# Shaping a nanobody against a DUF4258 protein

A histidine sits on a short helix of the DUF4258 domain-containing protein from Xanthobacter autotrophicus, our target, with arginines nearby and a sheet alongside. Every structure and outcome here is a computer prediction of the interface, with no experiment behind it.

Target sequence: MTKGPVRLSRHAEVAAREREIERDWIERGIVAPDWEAADDGDPSLRRVYVAVPERGGRILRVVYREDELGVFVVTVFLDRGARRP

Starting nanobody: QVQLVESGGGLVQAGDSLRVSCAGSGFTFDDYAMGWFRQAPGKEREFVASIYDGGTAFYADSVRGRFTISRDNAESMMYLQMNSLKPEDTAVYYCAAGLFDPSGDGYSDDVKYWGQGTQVTVSS

Predicted starting complex, target first:
């Protein structure tokens, strides 16, 4: 089942365009992340990671929250240094 | 054309509070994460706090619980309320705008615009 519509913040839209991150990859990370970061002080935020085979297995990090409208993506990043814990 | 101008720095005593401000102009304020970085003499510039266009904020561990970042997109302003100041908070505080990731490495690599800095000195 979907989590509802995925909406990107202005920052996330700019970041995705600048870093050539496809919408499909963001949605994949939200639905089926490879891992999720431990809670670090804001329980309303989710920080998820997914490998992107299309980019050589680089790790996409998605920071989002869920609200009444669905999923609101705060930012996205292809993190060269991220490693599975 | 693009300007980030900090203000509100000064000399205070340990335990005091201080509020620094950043005024942005020449760019679309809402498009960027805004943040505060600081640099003490002889040290590397370090991340302090960031805030995204929807109000989501992130903090370095050293300031969590003491500092509060906020932004007013309509006025193109960002603020840092600094409470319970300690001598180790002494630094030049820089306003930053960019596409940076709050979760880790690369904060400074993703900064697009820097301010000139405002000095905060906390005496014991």
């Amino acid at each position: 089942m979907t989590k509802g519509p995925v909406r990107l913040s202005r920052h996330a839209e700019v970041a995705a365009r600048e870093r050539e991150i496809e919408r499909d990859w963001i949605e994949r990370g939200i639905v089926a992340p490879d891992w999720e970061a431990a809670d670090d002080g804001d329980p309303s935020l989710r920080r998820v990671y997914v490998a992107v085979p299309e980019r050589g297995g680089r790790i996409l990090r998605v920071v989002y929250r869920e609200d009444e409208l669905g999923v609101f993506v705060v930012t996205v990043f292809l993190d060269r240094g991220a490693r599975r814990p | 054309q693009v300007q980030l101008v900090e203000s509100g720095g000064g000399l205070v005593q340990a335990g005091d509070s201080l509020r620094v401000s950043c005024a942005g102009s020449g760019f679309t304020f809402d498009d960027y994460a805004m943040g505060w970085f600081r640099q003490a003499p002889g040290k590397e510039r370090e991340f302090v706090a960031s805030i995204y266009d929807g109000g989501t904020a992130f903090y370095a561990d050293s300031v969590r619980g003491r500092f509060t970042i906020s932004r007013d997109n309509a006025e193109s302003m960002m603020y840092l309320q600094m409470n319970s100041l300690k001598p180790e908070d002494t630094a030049v505080y820089y306003c930053a705008a960019g596409l940076f990731d709050p979760s880790g490495d690369g904060y400074s690599d993703d900064v697009k615009y820097w301010g000139q800095g405002t000095q905060v000195t906390v005496s014991s």

Numbering runs sequentially along each chain, not by an antibody scheme. All substitutions are in the binder's loops, CDR1 to CDR3, and each step is compared with the best design so far.

## D to W at position 30, P to Q at position 102

What happens when CDR1 trades an acid for a ring and CDR3 loses a proline? The pair is predicted to be harmless. W30 still lies against the target's R10, without the salt bridge of D30, and Q102 reaches the target's R47. The bridge may be dispensable, or the new contacts may compensate. Neither substitution is kept.

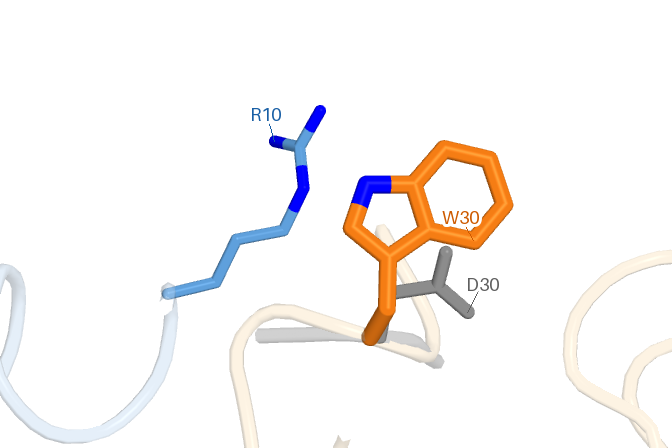
D to W at position 30 beside target R10, with the old side chain gray, the new one orange and the target blue. Throughout, dashed lines are the polar contacts of just the one model drawn; some don't hold up in repeat predictions, and the text doesn't count them.

## T to Y at position 28, T to G at position 56

How does the binder take one threonine growing and another vanishing? This step is inferior by the score and yields no reliable pose. T28 only grazed the target's R10, whereas T56 in CDR2 touched the target's L45 and V74 and hydrogen-bonded to R65. Losing T56 is the likelier cause, though it is not tested alone.

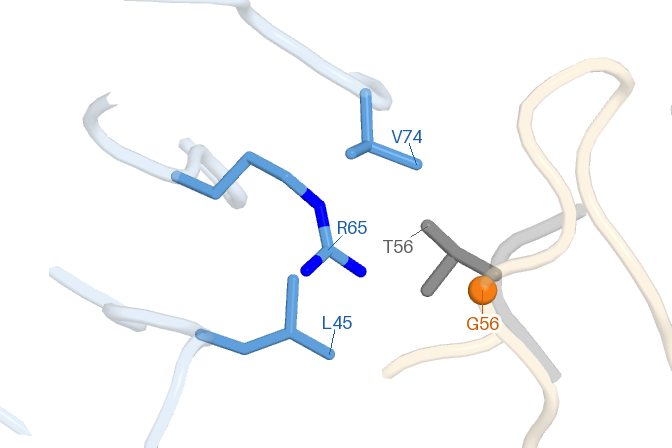
T to G at position 56, overlaid on the earlier pose near target L45, R65 and V74.

## G to R at position 98, D to T at position 110

What does a more positive CDR3 do? Predicted affinity holds steady, although the binder docks differently. R98 pairs with the target's D39 and touches L45, but lies near the like-charged R47. T110 meets D39, where D110 had bridged to R19. The starting design stays.

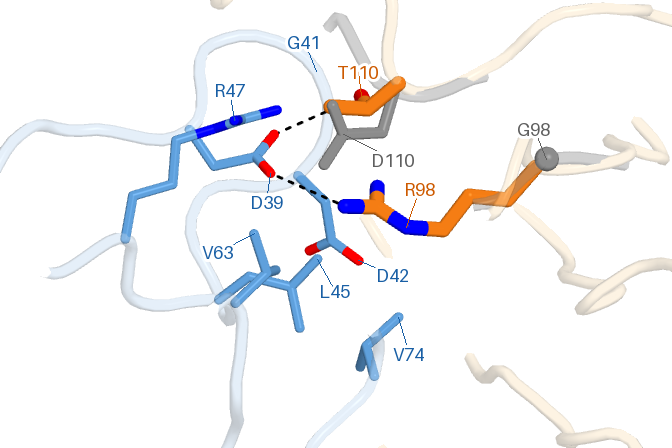
G to R at position 98 and D to T at position 110 near target D39, L45 and R47, with the old binder overlaid on the new pose.

## D to L at position 30, D to Y at position 110

Can two acids give way to greasier side chains? By the score it is a draw, and neither is retained. Both salt bridges disappear, but L30 rests on the target's R10, and Y110 on its R19 and F77. Arginine's long stem offers a packing surface, which may offset the lost charge pairs.

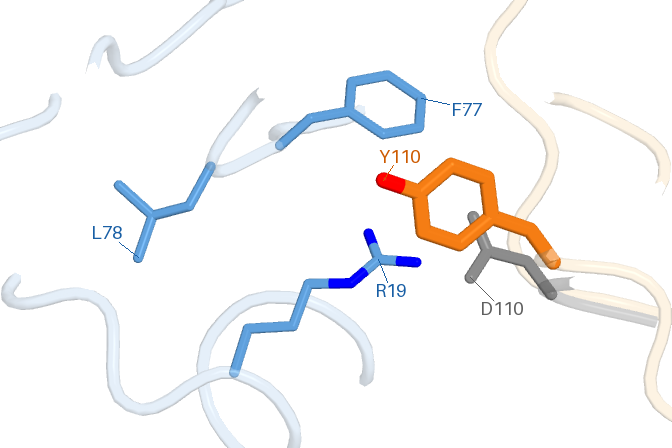
D to Y at position 110 with target R19 and F77.

## Y to K at position 32, Y to F at position 52

Does the binder need these two tyrosines? Replacing them is predicted to be harmless, though not worth keeping. Position 32 skims the target's H11 either way. F52 in CDR2 covers the target's H11, V74 and T75 just as Y52 does, suggesting that the ring matters more than its hydroxyl.

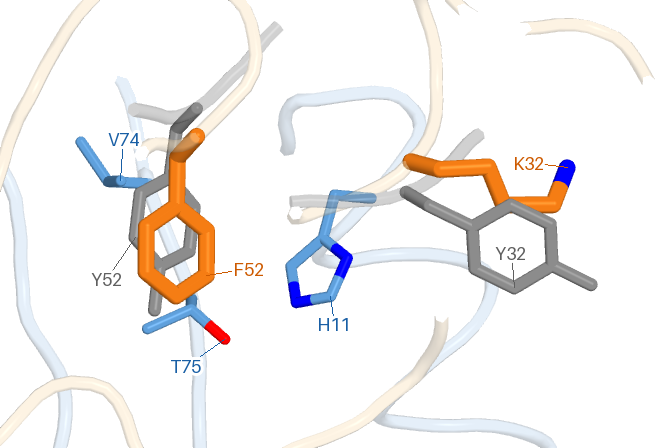
Y to F at position 52 and Y to K at position 32, with target H11, V74 and T75.

## D to G at position 53, D to N at position 110

What about removing acids from CDR2 and CDR3 together? That is expected to reduce affinity, and the model cannot place the binder with confidence. D53 had hydrogen-bonded to the backbone of the target's R10, which a glycine has no side chain to do. Since other steps tolerate losing the D110 bridge to R19, suspicion falls on position 53.

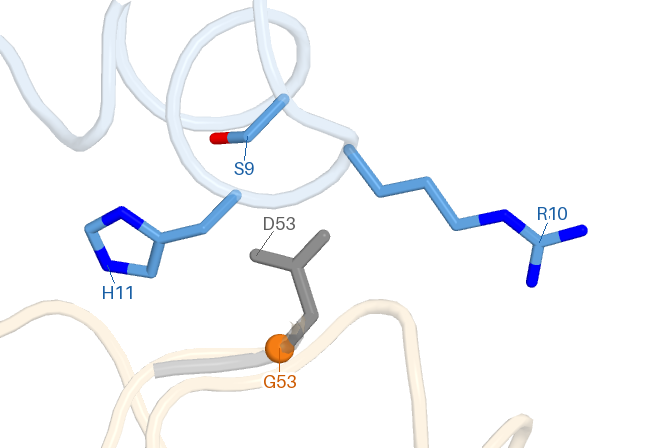
D to G at position 53, overlaid on the earlier pose near target S9, R10 and H11.

## D to Q at position 101, D to E at position 110

Does it matter if two CDR3 side chains lengthen? The score hardly moves, so both are set aside. Q101 touches the target's R61 and F77 without the old salt bridge to R61, but the binder's D105 takes over that pairing. E110 preserves the bridge to the target's R19.

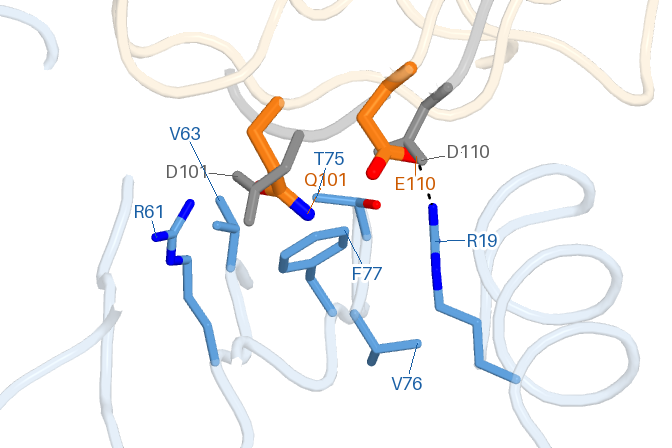
D to Q at position 101 and D to E at position 110, with target R19, R61 and F77.

## D to Q at position 31, D to W at position 101

How do an amide in CDR1 and a large ring in CDR3 fare? They are predicted to be harmless, and the starting design remains. Q31 keeps contact with the target's V14. W101 spreads over the target's V63, T75 and F77, perhaps making up for the lost R61 bridge.

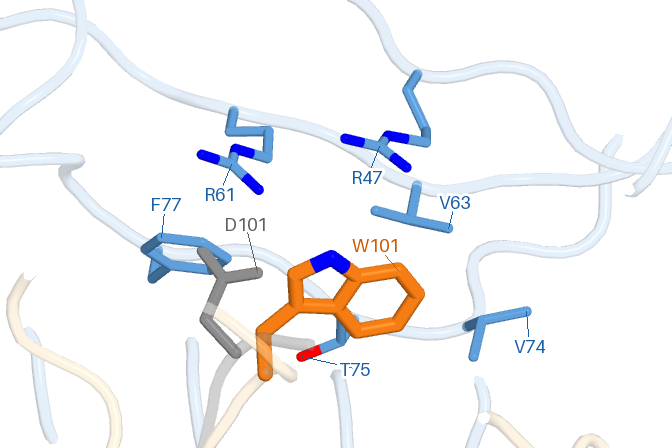
D to W at position 101 with target R61, V63, T75 and F77.

## G to E at position 54, D to E at position 101

What comes of a glutamate in both CDR2 and CDR3? The pair is expected to enhance affinity and is carried forward. G54 had no lasting contact, whereas E54 lies across the target's F72 and V74. E101 keeps the R61 salt bridge but leaves F77. The added packing is a plausible explanation, though either substitution could contribute.

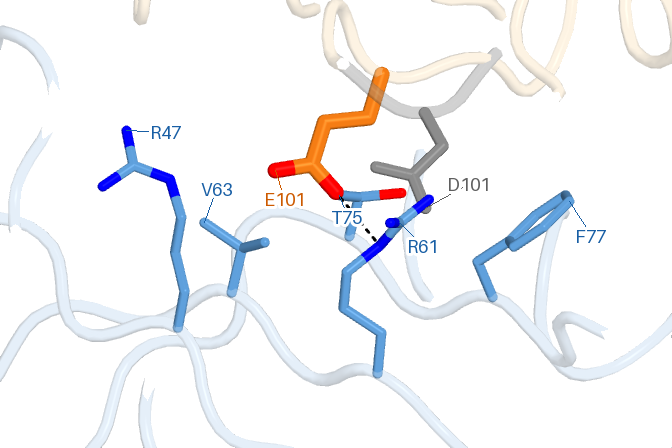
D to E at position 101 with target R61 and F77.

## E to Q at position 101, Y to W at position 107

Can CDR3 give up a charge and take a bigger ring? It can, with no clear change in the score, and neither is adopted. Q101 swaps the salt bridge for hydrogen bonds to the target's R61 and D79, and touches F77. Neither ring at 107 makes sustained contact.

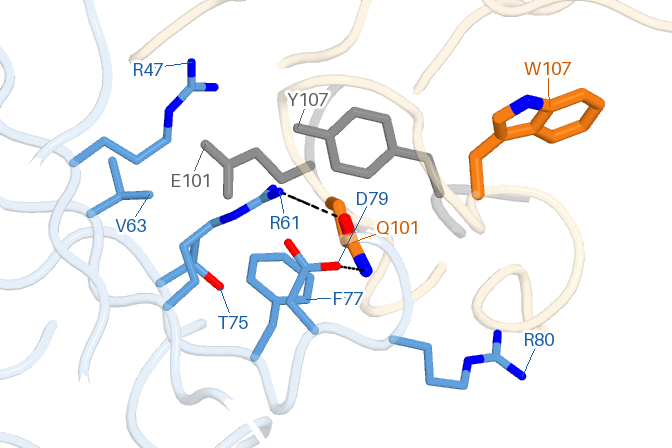
E to Q at position 101 and Y to W at position 107, with target R61, F77 and D79.

## Y to H at position 32, F to M at position 100

What if aromatics in CDR1 and CDR3 are replaced? The step is predicted to be neutral and is dropped. Both originals merely brush the target's H11. H32 still does and M100 loses touch, so there was probably little to lose.

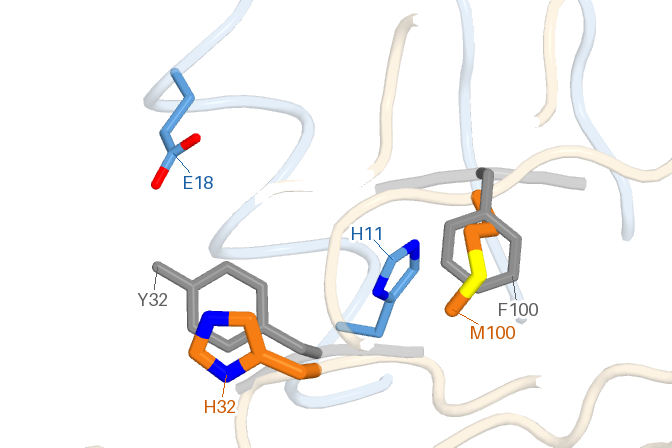
Y to H at position 32 and F to M at position 100, with target H11 and E18.

## T to G at position 56, L to E at position 99

How does a CDR2 glycine go with another CDR3 acid? The result is far inferior by the score, with no dependable pose. L99 lay along the target's helix at H11, A15, E18 and R19, where a glutamate could be poorly solvated and repelled by E18. G56 again removes the hydrogen bond to R65, so the blame may be shared.

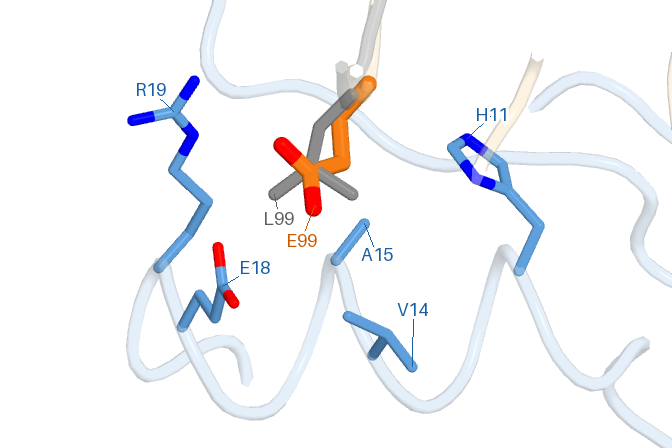
L to E at position 99 with target H11, A15, E18 and R19.

## Y to I at position 32, L to V at position 99

Will branched hydrophobic residues serve here? Both together are predicted to be harmless, but are not kept. V99 meets the target's H11, V14 and A15, and its backbone hydrogen-bonds to R19, so a smaller nonpolar group seems to suffice. I32 remains peripheral.

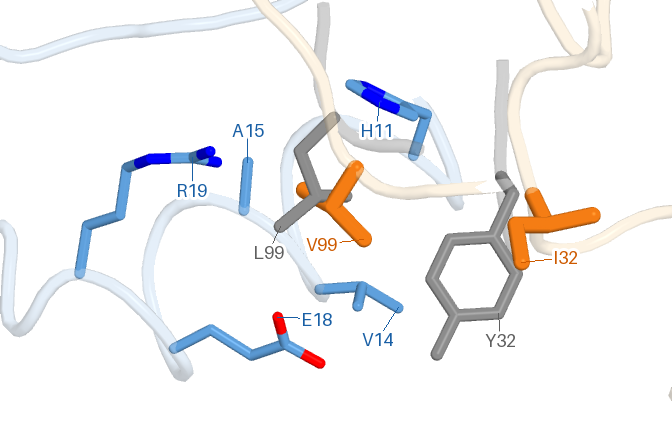
L to V at position 99 and Y to I at position 32, with target H11, V14, A15 and R19.

## Y to F at position 32, F to Y at position 58

What does moving a hydroxyl from CDR1 to CDR2 achieve? Expected affinity is about the same, and the best design so far stands. F58 leaned on the target's L45, while Y58 hydrogen-bonds to D39 and touches G41, apparently an even trade. F32 only skims H11.

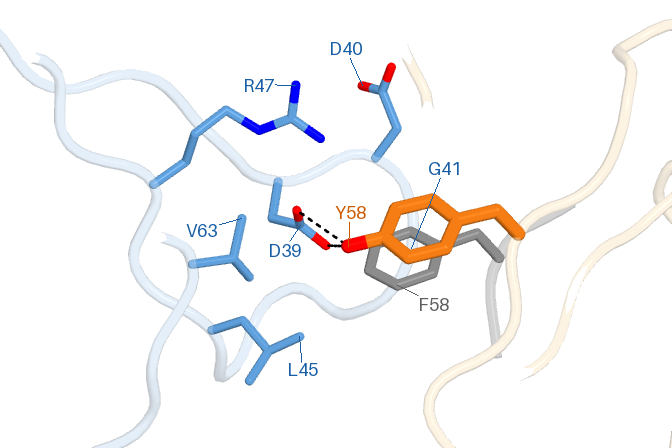
F to Y at position 58 with target D39, G41 and L45.

## F to K at position 58, D to T at position 109

What follows when CDR2 gains a base and CDR3 sheds an acid? This step is predicted to be helpful, and both substitutions stay. K58 gives up the target's L45 for a salt bridge with D39, in an acidic loop that should welcome lysine. Position 109 makes no steady contact before or after, which points to K58 without proving it.

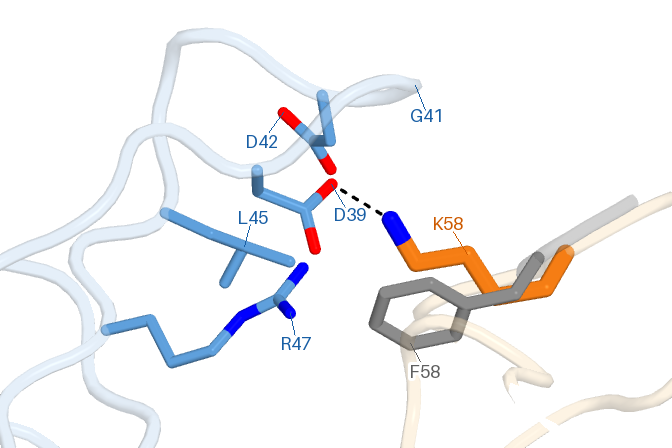
F to K at position 58 with target D39 and L45.

## D to V at position 31, T to Y at position 56

How do bulkier, less polar residues in CDR1 and CDR2 perform? They are expected to reduce affinity sharply, and no trustworthy pose emerges. D31 had by now formed a salt bridge with the target's R10, and T56 was hydrogen-bonded to R65. Tyrosine may be too large here; every step altering T56 has fared poorly, though always with a second substitution.

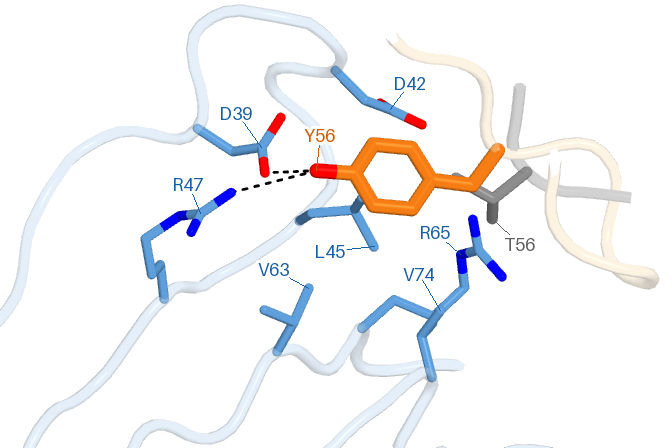
T to Y at position 56 with target L45, R65 and V74.

## D to P at position 31, S to D at position 103

What do a proline in CDR1 and an acid in CDR3 bring? The design is far superior by the score and becomes the best design so far. P31 loses the R10 bridge but keeps the target's V14, and its backbone hydrogen-bonds to H11. Where S103 grazed the target's R47, D103 makes a backbone hydrogen bond to R61, despite lying near the like-charged D39.

The binder's E101 also shifts from R61 to a salt bridge with R19 and a hydrogen bond with H11. Proline may steady CDR1 while CDR3 reseats, but the two effects cannot be separated.

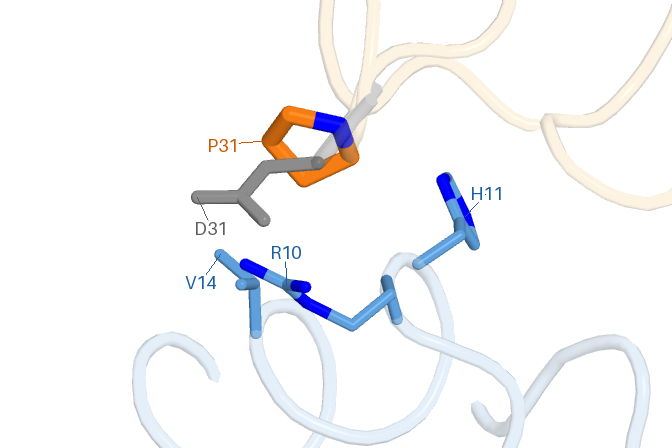
D to P at position 31 with target R10, H11 and V14.

## D to E at position 53, E to D at position 101

Can two acids exchange lengths? The swap is predicted to be very harmful. E53 keeps the hydrogen bonds to the backbone of the target's R10 and H11. D101, however, returns to R61 and loses H11, R19 and T75, while the binder's Y107 leaves R19. Aspartate seems too short for the new arrangement.

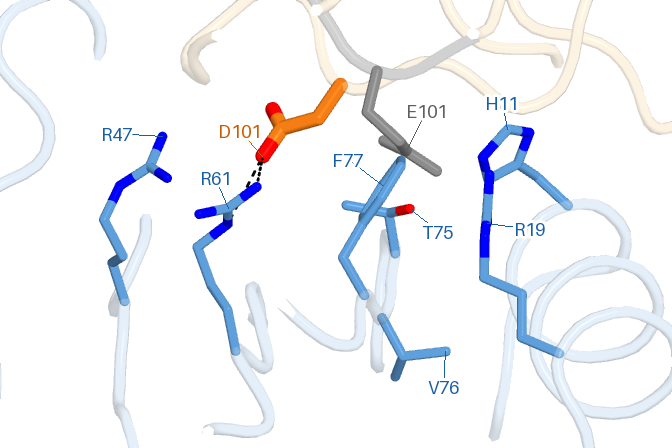
E to D at position 101 with target H11, R19, R61 and T75.

## P to H at position 31, Y to F at position 52

What if histidine replaces the proline while CDR2 loses a hydroxyl? Expected affinity falls steeply. H31 hydrogen-bonds to the target's R10, but the binder's links to H11 from positions 31, 53 and 101 weaken as their hydrogen bonds go. F52 keeps its contacts and was tolerated earlier, making the lost proline the likelier cause.

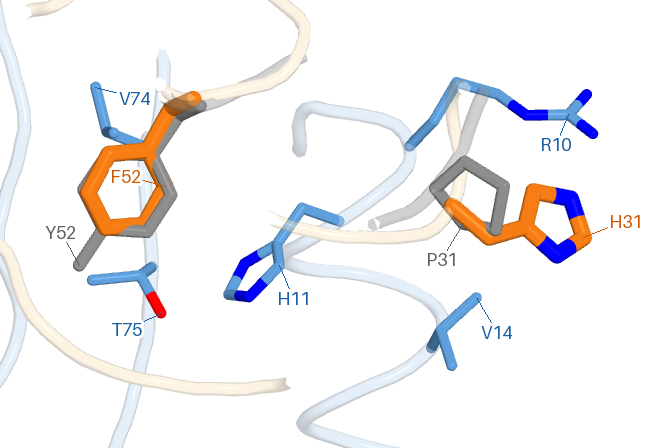
P to H at position 31 and Y to F at position 52, with target R10, H11, V14, V74 and T75.

## What this target wants

The best design carries P31, E54, K58, E101, D103 and T109. It is far superior to the start by the score, with a confidently modelled interface.

Final nanobody: QVQLVESGGGLVQAGDSLRVSCAGSGFTFDPYAMGWFRQAPGKEREFVASIYDEGTAKYADSVRGRFTISRDNAESMMYLQMNSLKPEDTAVYYCAAGLFEPDGDGYSTDVKYWGQGTQVTVSS

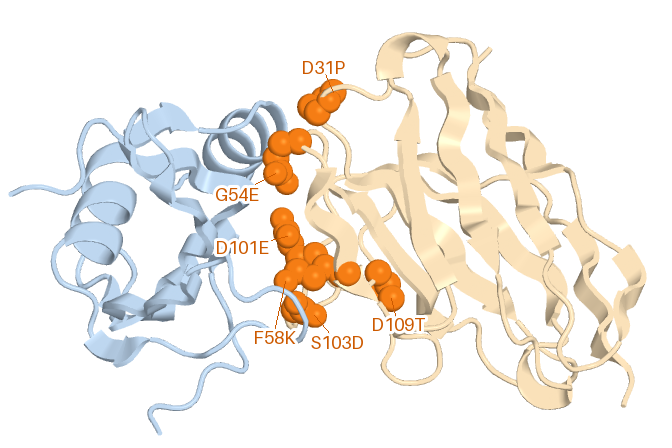
The final complex, with the target pale blue, the binder pale orange and the changed side chains as orange spheres.

The predictions favor surrounding the target's H11 with a proline at binder position 31, an aromatic ring at 52, an aspartate at 53 for the helix backbone, and leucine or valine at 99. At 101 they favor a glutamate long enough to reach both H11 and R19, accompanied by D103.

Along the sheet, they favor glutamate at 54, which ends up paired with the target's R65 above F72 and V74, threonine at 56 for R65 and L45, and lysine at 58 for D39. Positions 30, 32 and 110 appear more forgiving.

The substitutions to avoid, each seen only in a pair, are glycine at 53, glycine or tyrosine at 56 and an acid at 99. Once the H11 network has formed, the predictions also weigh against replacing P31 or shortening E101.